The target is a bacterial DUF2958 domain-containing protein: MQLLTKEIEKKLPKLHSQEEVSNPKIIVKFFHPLSSWTWFVVEGGIDPDGDWLFFGLVDGFEKELGYFSLKELKEIRVRGIGIERDKFFGYDHRLEEFN

The starting binder is a nanobody, numbered sequentially along its chain: QVQLVESGGGLVQAGGSLRLSCAVSGRTYSTNYMGWFRQAPGKEREFVATINWNGGRTLYADSVKGRFTISRDTAKNMVFLQMNSLKIEDTALYYCAVLVRIAGTRPGDPENYDYWGQGTQVTVSS

Predicted complex (target, then binder):
């Protein structure tokens, strides 16, 4: 499954552009279908190595704000199954709904 | 290149206090945790405390809870460790470290930290 589409790329605020925004809009949700792990993305951009770097809320061992890369997400496998993008999540959600 | 420089170590009597500082220089795009670890001679490096860089959540080893406090100054790219009620067993080389990737990692495990300082010695005497 393609995680990062051109539509999402266009909607992503640049990294660090929302430091004064207390409740930013979630642009995309990634999840693993066989685990409870979920990534809610609010910002992103290309790092100097050419990889996409995201910022958002990671709901895993704990709920944590942090950075994670597209390569990192693509490498995750549980029973051969990778991370998926929630196609039905939409753009009407904000970060505090899930924090 | 990312560099971490610890300071504030030294010799202190048991019951005393020290404050360690760690300055991060160089370009980091994704600091997720900054933490303190320590290593006494002949022992493995052990977790002391860590702070989520973006949310400020802290985690402490049981042996230091109530005595040590981790804090951060995000504007200065600094992390601090306030060490109170020091004990002889706190004697160690103290390292600052940065955790970059949080997917599938635990912030109390030294194996998950990507960048390390050279350490600052803390020696607690009786």
């Amino acid at each position: 499954m393609q995680l990062l589409t051109k539509e999402i790329e266009k909607k992503l605020p640049k990294l660090h552009s929302q430091e004064e925004v207390s409740n930013p809009k979630i642009i995309v949700k990634f999840f693993h279908p066989l685990s409870s792990w979920t990534w809610f993305v609010v910002e992103g951009g290309i790092d100097p190595d050419g990889d996409w770097l995201f910022f958002g809320l990671v709901d895993g061992f704990e709920k944590e704000l942090g950075y994670f890369s597209l390569k990192e997400l693509k490498e995750i496998r549980v029973r051969g199954i990778g991370i998926e993008r929630d196609k039905f999540f939409g753009y009407d959600h904000r970060l505090e709904e899930f924090n | 290149q990312v560099q971490l420089v610890e300071s504030g170590g030294g010799l202190v009597q048991a019951g005393g206090s020290l404050r360690l500082s760690c300055a991060v220089s160089g370009r980091t795009y994704s600091t997720n945790y900054m933490g303190w670890f320590r290593q006494a001679p002949g022992k493995e490096r052990e977790f002391v405390a860590t702070i989520n860089w973006n949310g400020g959540r802290t985690l402490y080893a049981d042996s230091v809870k109530g005595r040590f406090t981790i804090s951060r100054d995000t504007a200065k790219n600094m992390v601090f460790l306030q060490m109170n009620s020091l004990k002889i067993e706190d004697t160690a080389l103290y390292y600052c470290a940065v955790l970059v990737r949080i997917a599938g990692t635990r912030p109390g495990d030294p194996e998950n930290y990507d960048y390390w300082g050279q350490g600052t010695q803390v020696t607690v005497s009786s």

All structures and effects on binding here are a prediction model's guesses, presumably reasonable but not measured.

## Step 1: Position 30

What does S30H in CDR1 do to the starting design, our first baseline? Predicted affinity is about the same, so the baseline stays. Histidine rests against the target's Leu53 and Tyr67 just as serine does, and the larger side chain finds no new partner.

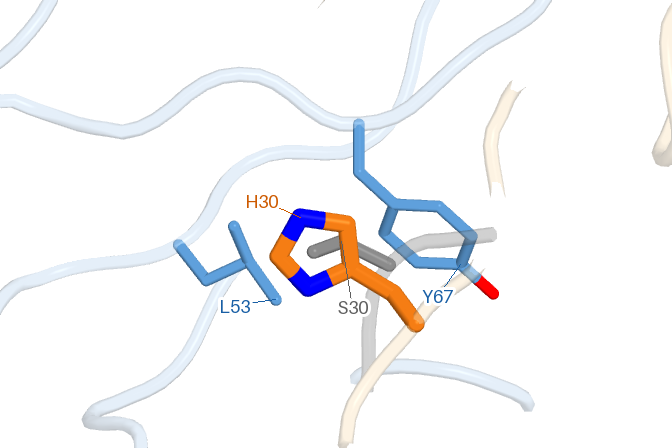
S30H beside target Leu53 and Tyr67, with the old side chain gray, the new one orange and target residues blue. These views use one predicted model apiece and draw its polar contacts as dashes; the description keeps to bonds found in a majority of the models.

## Step 2: Positions 57, 104 and 106

How does R57K/G104M/R106L fare? It scores level with the baseline and is not kept. In CDR2, lysine preserves arginine's charge and its hydrogen bond to the backbone of target Lys63. In CDR3, leucine takes over the contact with target Phe61. Where glycine only grazes target Trp37 and Phe61, methionine lies against His32, Trp37, Trp39, Ile76 and Val78, yet reaching this largely hydrophobic patch brings no net gain here.

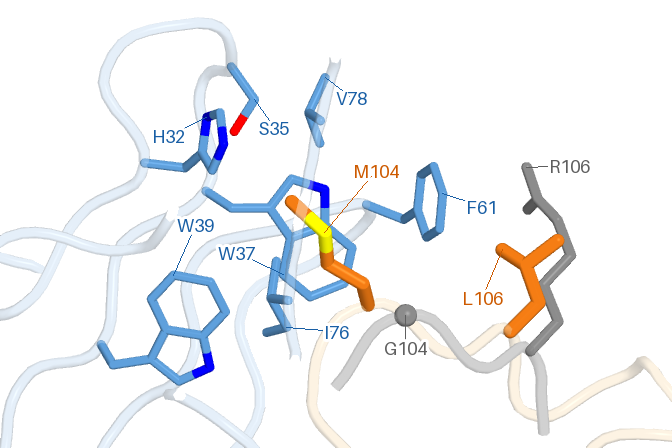
G104M/R106L with target His32, Trp37, Trp39, Phe61, Ile76 and Val78.

## Step 3: Positions 52, 102 and 104

What about N52D/I102A/G104S? Predicted affinity decreases sharply, and the binder cannot be placed reliably. In the baseline, binder Asn52 hydrogen-bonds to the backbone of target Leu65, and binder Ile102 leans on target Val58. Adding negative charge near an acidic surface or trimming a hydrophobic contact could each be costly, but the three mutations cannot be separated.

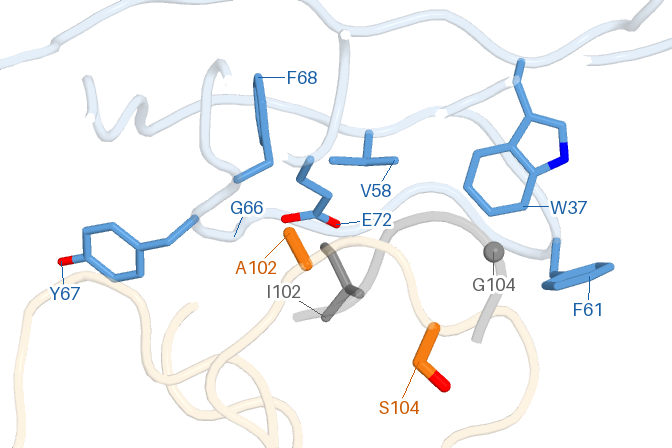
I102A/G104S laid onto the baseline's pose, with target Trp37, Val58 and Phe61.

## Step 4: Position 32

Does N32L, a CDR1 swap of similar size, matter? It is predicted to destabilize the complex. Binder Asn32 sits against target Gly66 and Tyr67 and hydrogen-bonds to the latter's backbone. The variant's placement is uncertain, but a leucine side chain cannot make that bond, which may explain the loss.

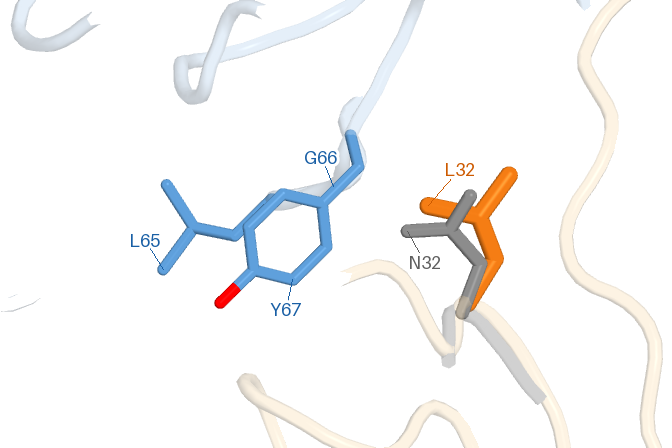
N32L laid onto the baseline's pose, with target Leu65, Gly66 and Tyr67.

## Step 5: Positions 33 and 106

Where does Y33F/R106L land? It scores far below the baseline, with no dependable binding geometry. Phenylalanine lacks the hydroxyl that lets Tyr33 in CDR1 hydrogen-bond to target Glu64. Since R106L is tolerated in step 2, albeit in different company, the missing hydroxyl is the likelier cause.

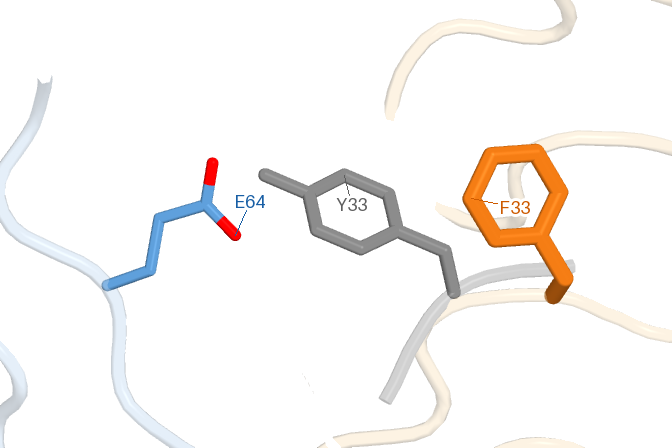
Y33F with target Glu64.

## Step 6: Position 104

What would you expect from G104N alone? Predicted affinity hardly moves, and glycine stays. Asparagine reaches target Ile76, while binder Ile102 picks up target Gly66 and the backbone of binder Ala103 hydrogen-bonds to target Trp39. Extra contacts need not make a better design.

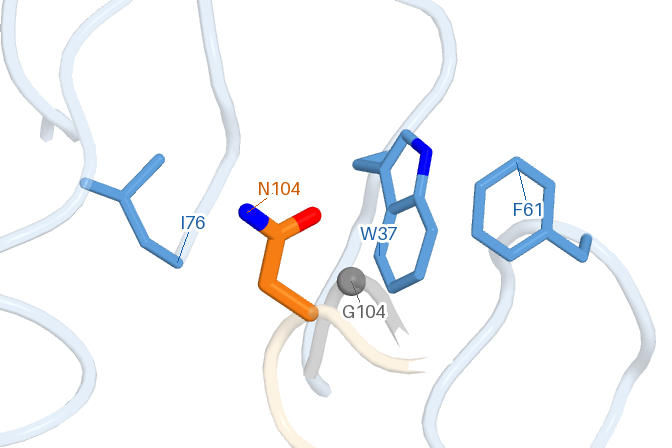
G104N with target Trp37, Phe61 and Ile76.

## Step 7: Positions 33, 52 and 103

What happens when Y33H/N52F/A103K alters all three loops? The variant matches the baseline in silico and is set aside. Histidine retains the hydrogen bond to target Glu64, supporting the idea that binder position 33 needs a polar group. Phenylalanine trades the bond to target Leu65 for contact with Glu62 and Glu64. Lysine forms a salt bridge with target Glu72, replacing alanine's contacts with Trp39 and Glu72. Binder Ile102 also gains a backbone hydrogen bond with target Tyr67, so gains and losses may cancel.

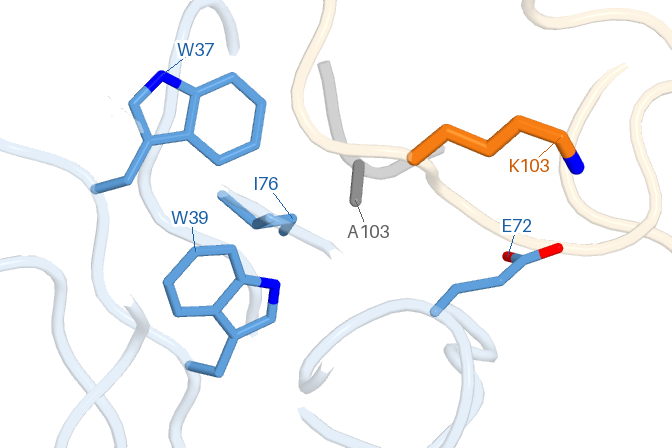
A103K with target Trp37, Trp39, Glu72 and Ile76.

## Step 8: Positions 32 and 105

And N32V/T105I? Predicted affinity is lower, and no trustworthy arrangement emerges. Like leucine, valine cannot replace the hydrogen bond from binder Asn32 to the backbone of target Tyr67. Binder Thr105 only brushes target Phe61, so suspicion falls mainly on N32V, though T105I may contribute.

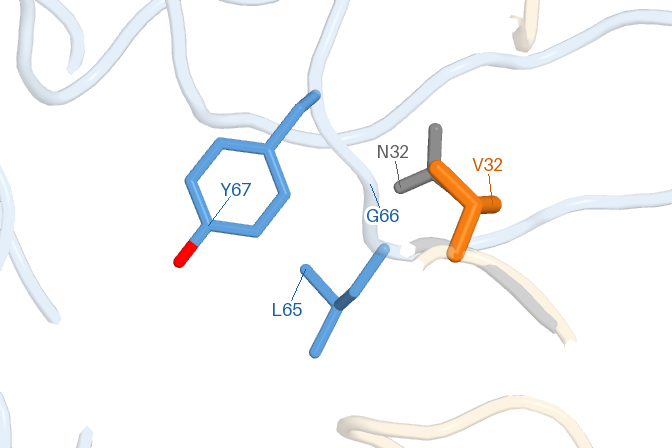
N32V laid onto the baseline's pose, with target Leu65, Gly66 and Tyr67.

## Step 9: Positions 30, 101 and 103

How does S30D/R101I/A103P compare? It underperforms in silico, and its contacts cannot be read reliably. In the baseline, binder Arg101 and Ala103 both meet target Glu72. The mutations make the binder more negative against an acidic surface, and proline constrains the CDR3 backbone. Either effect could be responsible.

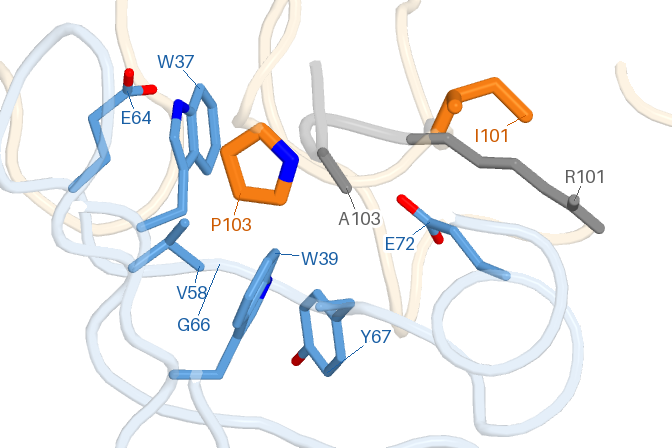
R101I/A103P laid onto the baseline's pose, with target Trp39, Tyr67 and Glu72.

## Step 10: Position 57

What follows from reversing a CDR2 charge with R57D? Predicted affinity decreases greatly, leaving the binder's position unresolved. Arginine hydrogen-bonds to the backbone of target Lys63, as lysine does in step 2. Aspartate is shorter, cannot donate that bond, and is plausibly repelled by the target's nearby Glu62 and Glu64.

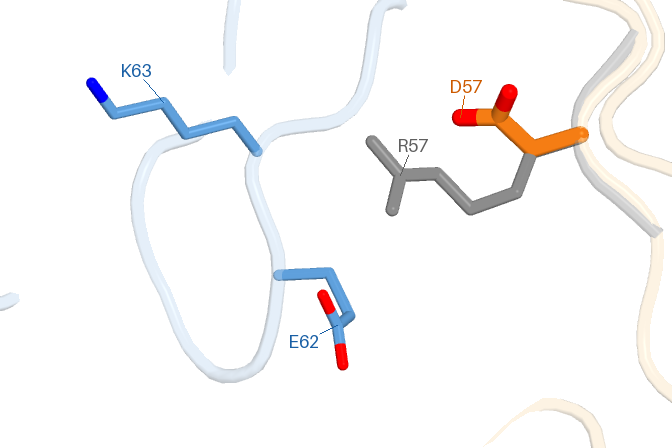
R57D laid onto the baseline's pose, with target Glu62 and Lys63.

## Step 11: Positions 32 and 106

Which way does N32T/R106F go? It scores about even, and the baseline stands. Threonine keeps the hydrogen bond to the backbone of target Tyr67, which similarly shaped valine cannot make, strengthening the case for that bond. Phenylalanine loses arginine's contact with target Phe61. Meanwhile binder Ala103 releases target Glu72, and binder Arg101 forms a salt bridge with it, perhaps compensating.

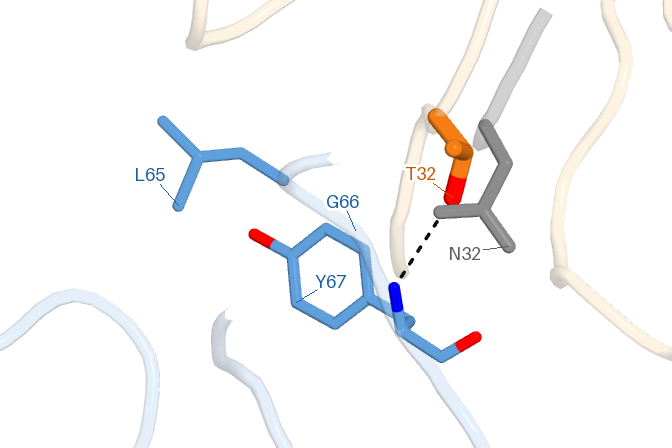
N32T with target Leu65, Gly66 and Tyr67.

## Step 12: Position 54

What does N54R do in CDR2? Predicted affinity increases, and this becomes the baseline. Asparagine lies against target Phe55 and Leu65. Arginine keeps Phe55, reaches the target's Glu19, forms a salt bridge with its Glu43 and hydrogen-bonds to its Tyr67. A long, positive side chain seems to suit this acidic and aromatic patch, even though binder Ala103 loses its hold on target Glu72.

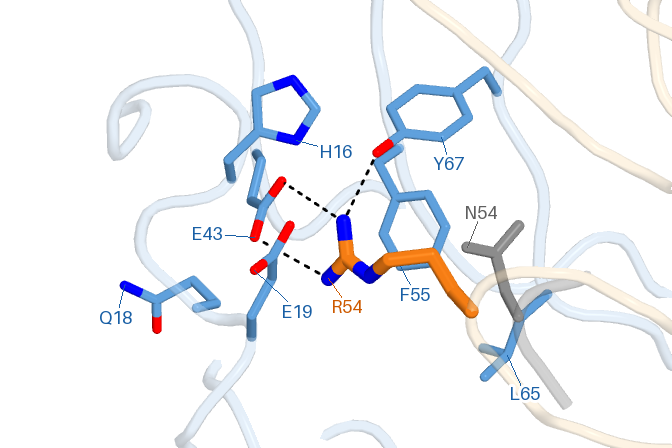
N54R with target Glu19, Glu43, Phe55, Leu65 and Tyr67.

## Step 13: Positions 30, 104 and 105

With N54R in place, what comes of S30H/G104F/T105V? It scores far above the baseline, and all three mutations carry forward. Phenylalanine settles against target Trp37, Ile76 and Val78, where glycine offers almost nothing. Histidine contacts target Leu53 in place of serine's Tyr67, and valine just skims target Trp37 and Phe61.

Covering hydrophobic surface with a rigid ring is an attractive explanation, especially as S30H alone is neutral earlier. But G104F is never isolated, and methionine reaches the same patch in step 2 without a net gain.

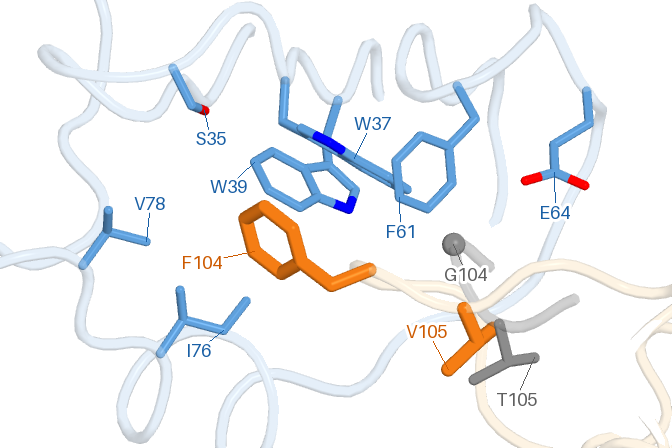
G104F/T105V with target Trp37, Phe61, Ile76 and Val78.

## Step 14: Positions 29 and 100

Does Y29D/V100P shift the balance? It is predicted to destabilize the complex and is dropped. Aspartate, like tyrosine, only grazes target Leu53, and proline loses valine's faint contact with target Tyr67. These small differences do not explain the result.

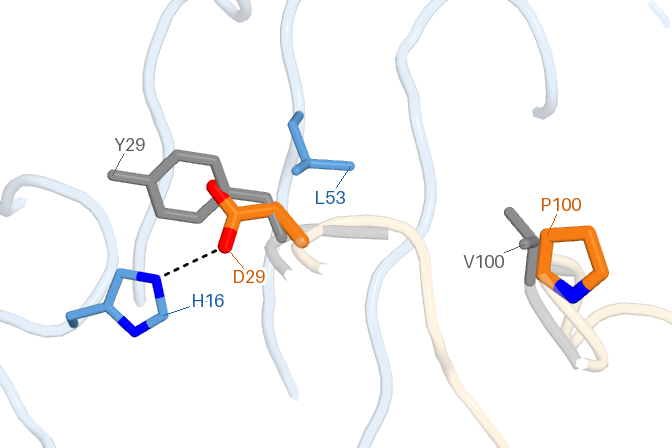
Y29D/V100P with target His16 and Leu53.

## Step 15: Positions 29, 32 and 104

What is your guess for Y29F/N32I/F104Y? Predicted affinity is much lower, and the modelled complex is unreliable. Isoleucine is another side chain unable to bond to the backbone of target Tyr67, while the new tyrosine may push a hydroxyl toward the target's hydrophobic Trp37, Ile76 and Val78. Both are plausible costs, and Y29F cannot be excluded.

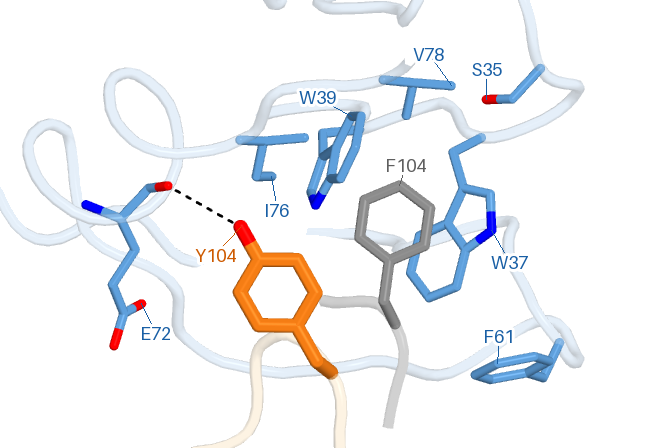
F104Y with target Trp37, Trp39, Ile76 and Val78.

## Step 16: Positions 27, 30 and 52

How about R27W/H30V/N52V? It underperforms heavily in silico. Tryptophan loses arginine's light touch on target Asp49, while binder Val30 contacts target Leu53 and Tyr67. Binder Val52 rests on target Glu64 instead of bonding to the Leu65 backbone. The hydrogen bonds from binder Tyr33 to target Glu64 and from binder Arg57 to target Lys63 vanish too, although Arg57 gains a salt bridge with Glu64. Since step 7 tolerates losing the Leu65 bond, this wider disruption is the likelier explanation.

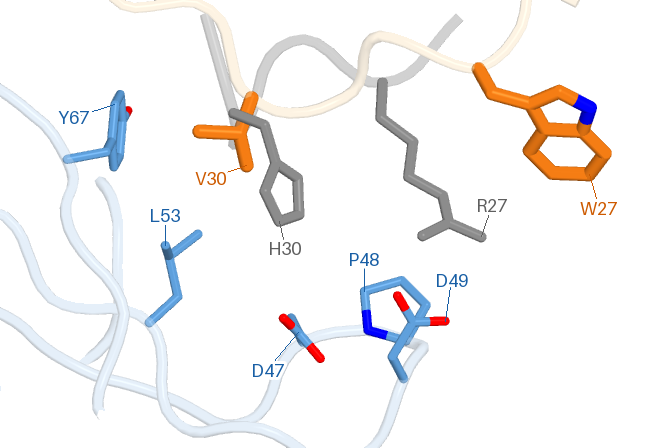
R27W/H30V with target Asp47, Pro48, Asp49, Leu53 and Tyr67.

## Step 17: Positions 34 and 114

What does M34V/D114N bring? It outperforms the baseline in silico and is kept. Neither position, in CDR1 and CDR3 respectively, holds a lasting target contact before or after. Elsewhere, binder Tyr29 gains a hydrogen bond to target Asp49, and binder His30 bonds to target Glu72 and the Tyr67 backbone, while binder Ile102 leaves target Gly66 and Phe68. The benefit is presumably indirect, perhaps through loop shape or reduced negative charge.

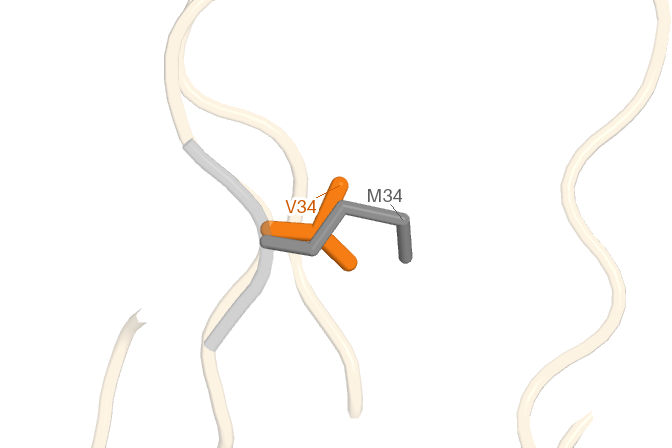
M34V, with no target residue close enough to be drawn.

## What the target wants

The best design carries S30H/M34V/N54R/G104F/T105V/D114N, scores far above the start and has a confidently predicted interface: QVQLVESGGGLVQAGGSLRLSCAVSGRTYHTNYVGWFRQAPGKEREFVATINWRGGRTLYADSVKGRFTISRDTAKNMVFLQMNSLKIEDTALYYCAVLVRIAFVRPGDPENYNYWGQGTQVTVSS

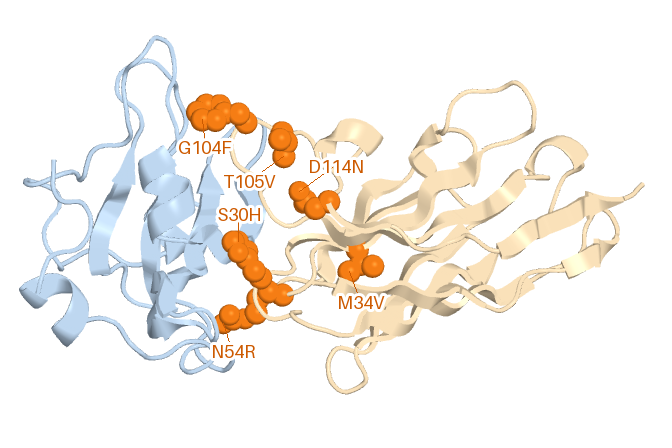
The whole final complex, with the target pale blue, the binder pale orange and side chains that differ from the start as orange spheres.

The predictions favor a binder that hydrogen-bonds along the target strand from Lys63 to Tyr67. That means a small polar side chain at binder position 32 (asparagine or threonine), tyrosine or histidine at 33 for target Glu64, and arginine or lysine at 57. Binder Asn52 joins this network, though it is replaceable in at least one combination.

Around that core, they favor binder Arg54 for target Glu19 and Glu43, the only gain traced to a single mutation. They also favor binder Phe104 against target Trp37, Ile76 and Val78, together with binder His30 and Val105, and the M34V/D114N pair away from direct contact. The best design retains Ile102 against target Val58, and its Arg27 and Arg101 form salt bridges with target Asp49 and Glu75, respectively. Binder position 106 appears more forgiving.

The predictions argue against aliphatic side chains at binder position 32, losing the polar group at 33, and aspartate at 57. Every variant that adds an aspartate scores below its baseline, as might be expected against this acidic surface, although only R57D tests that alone.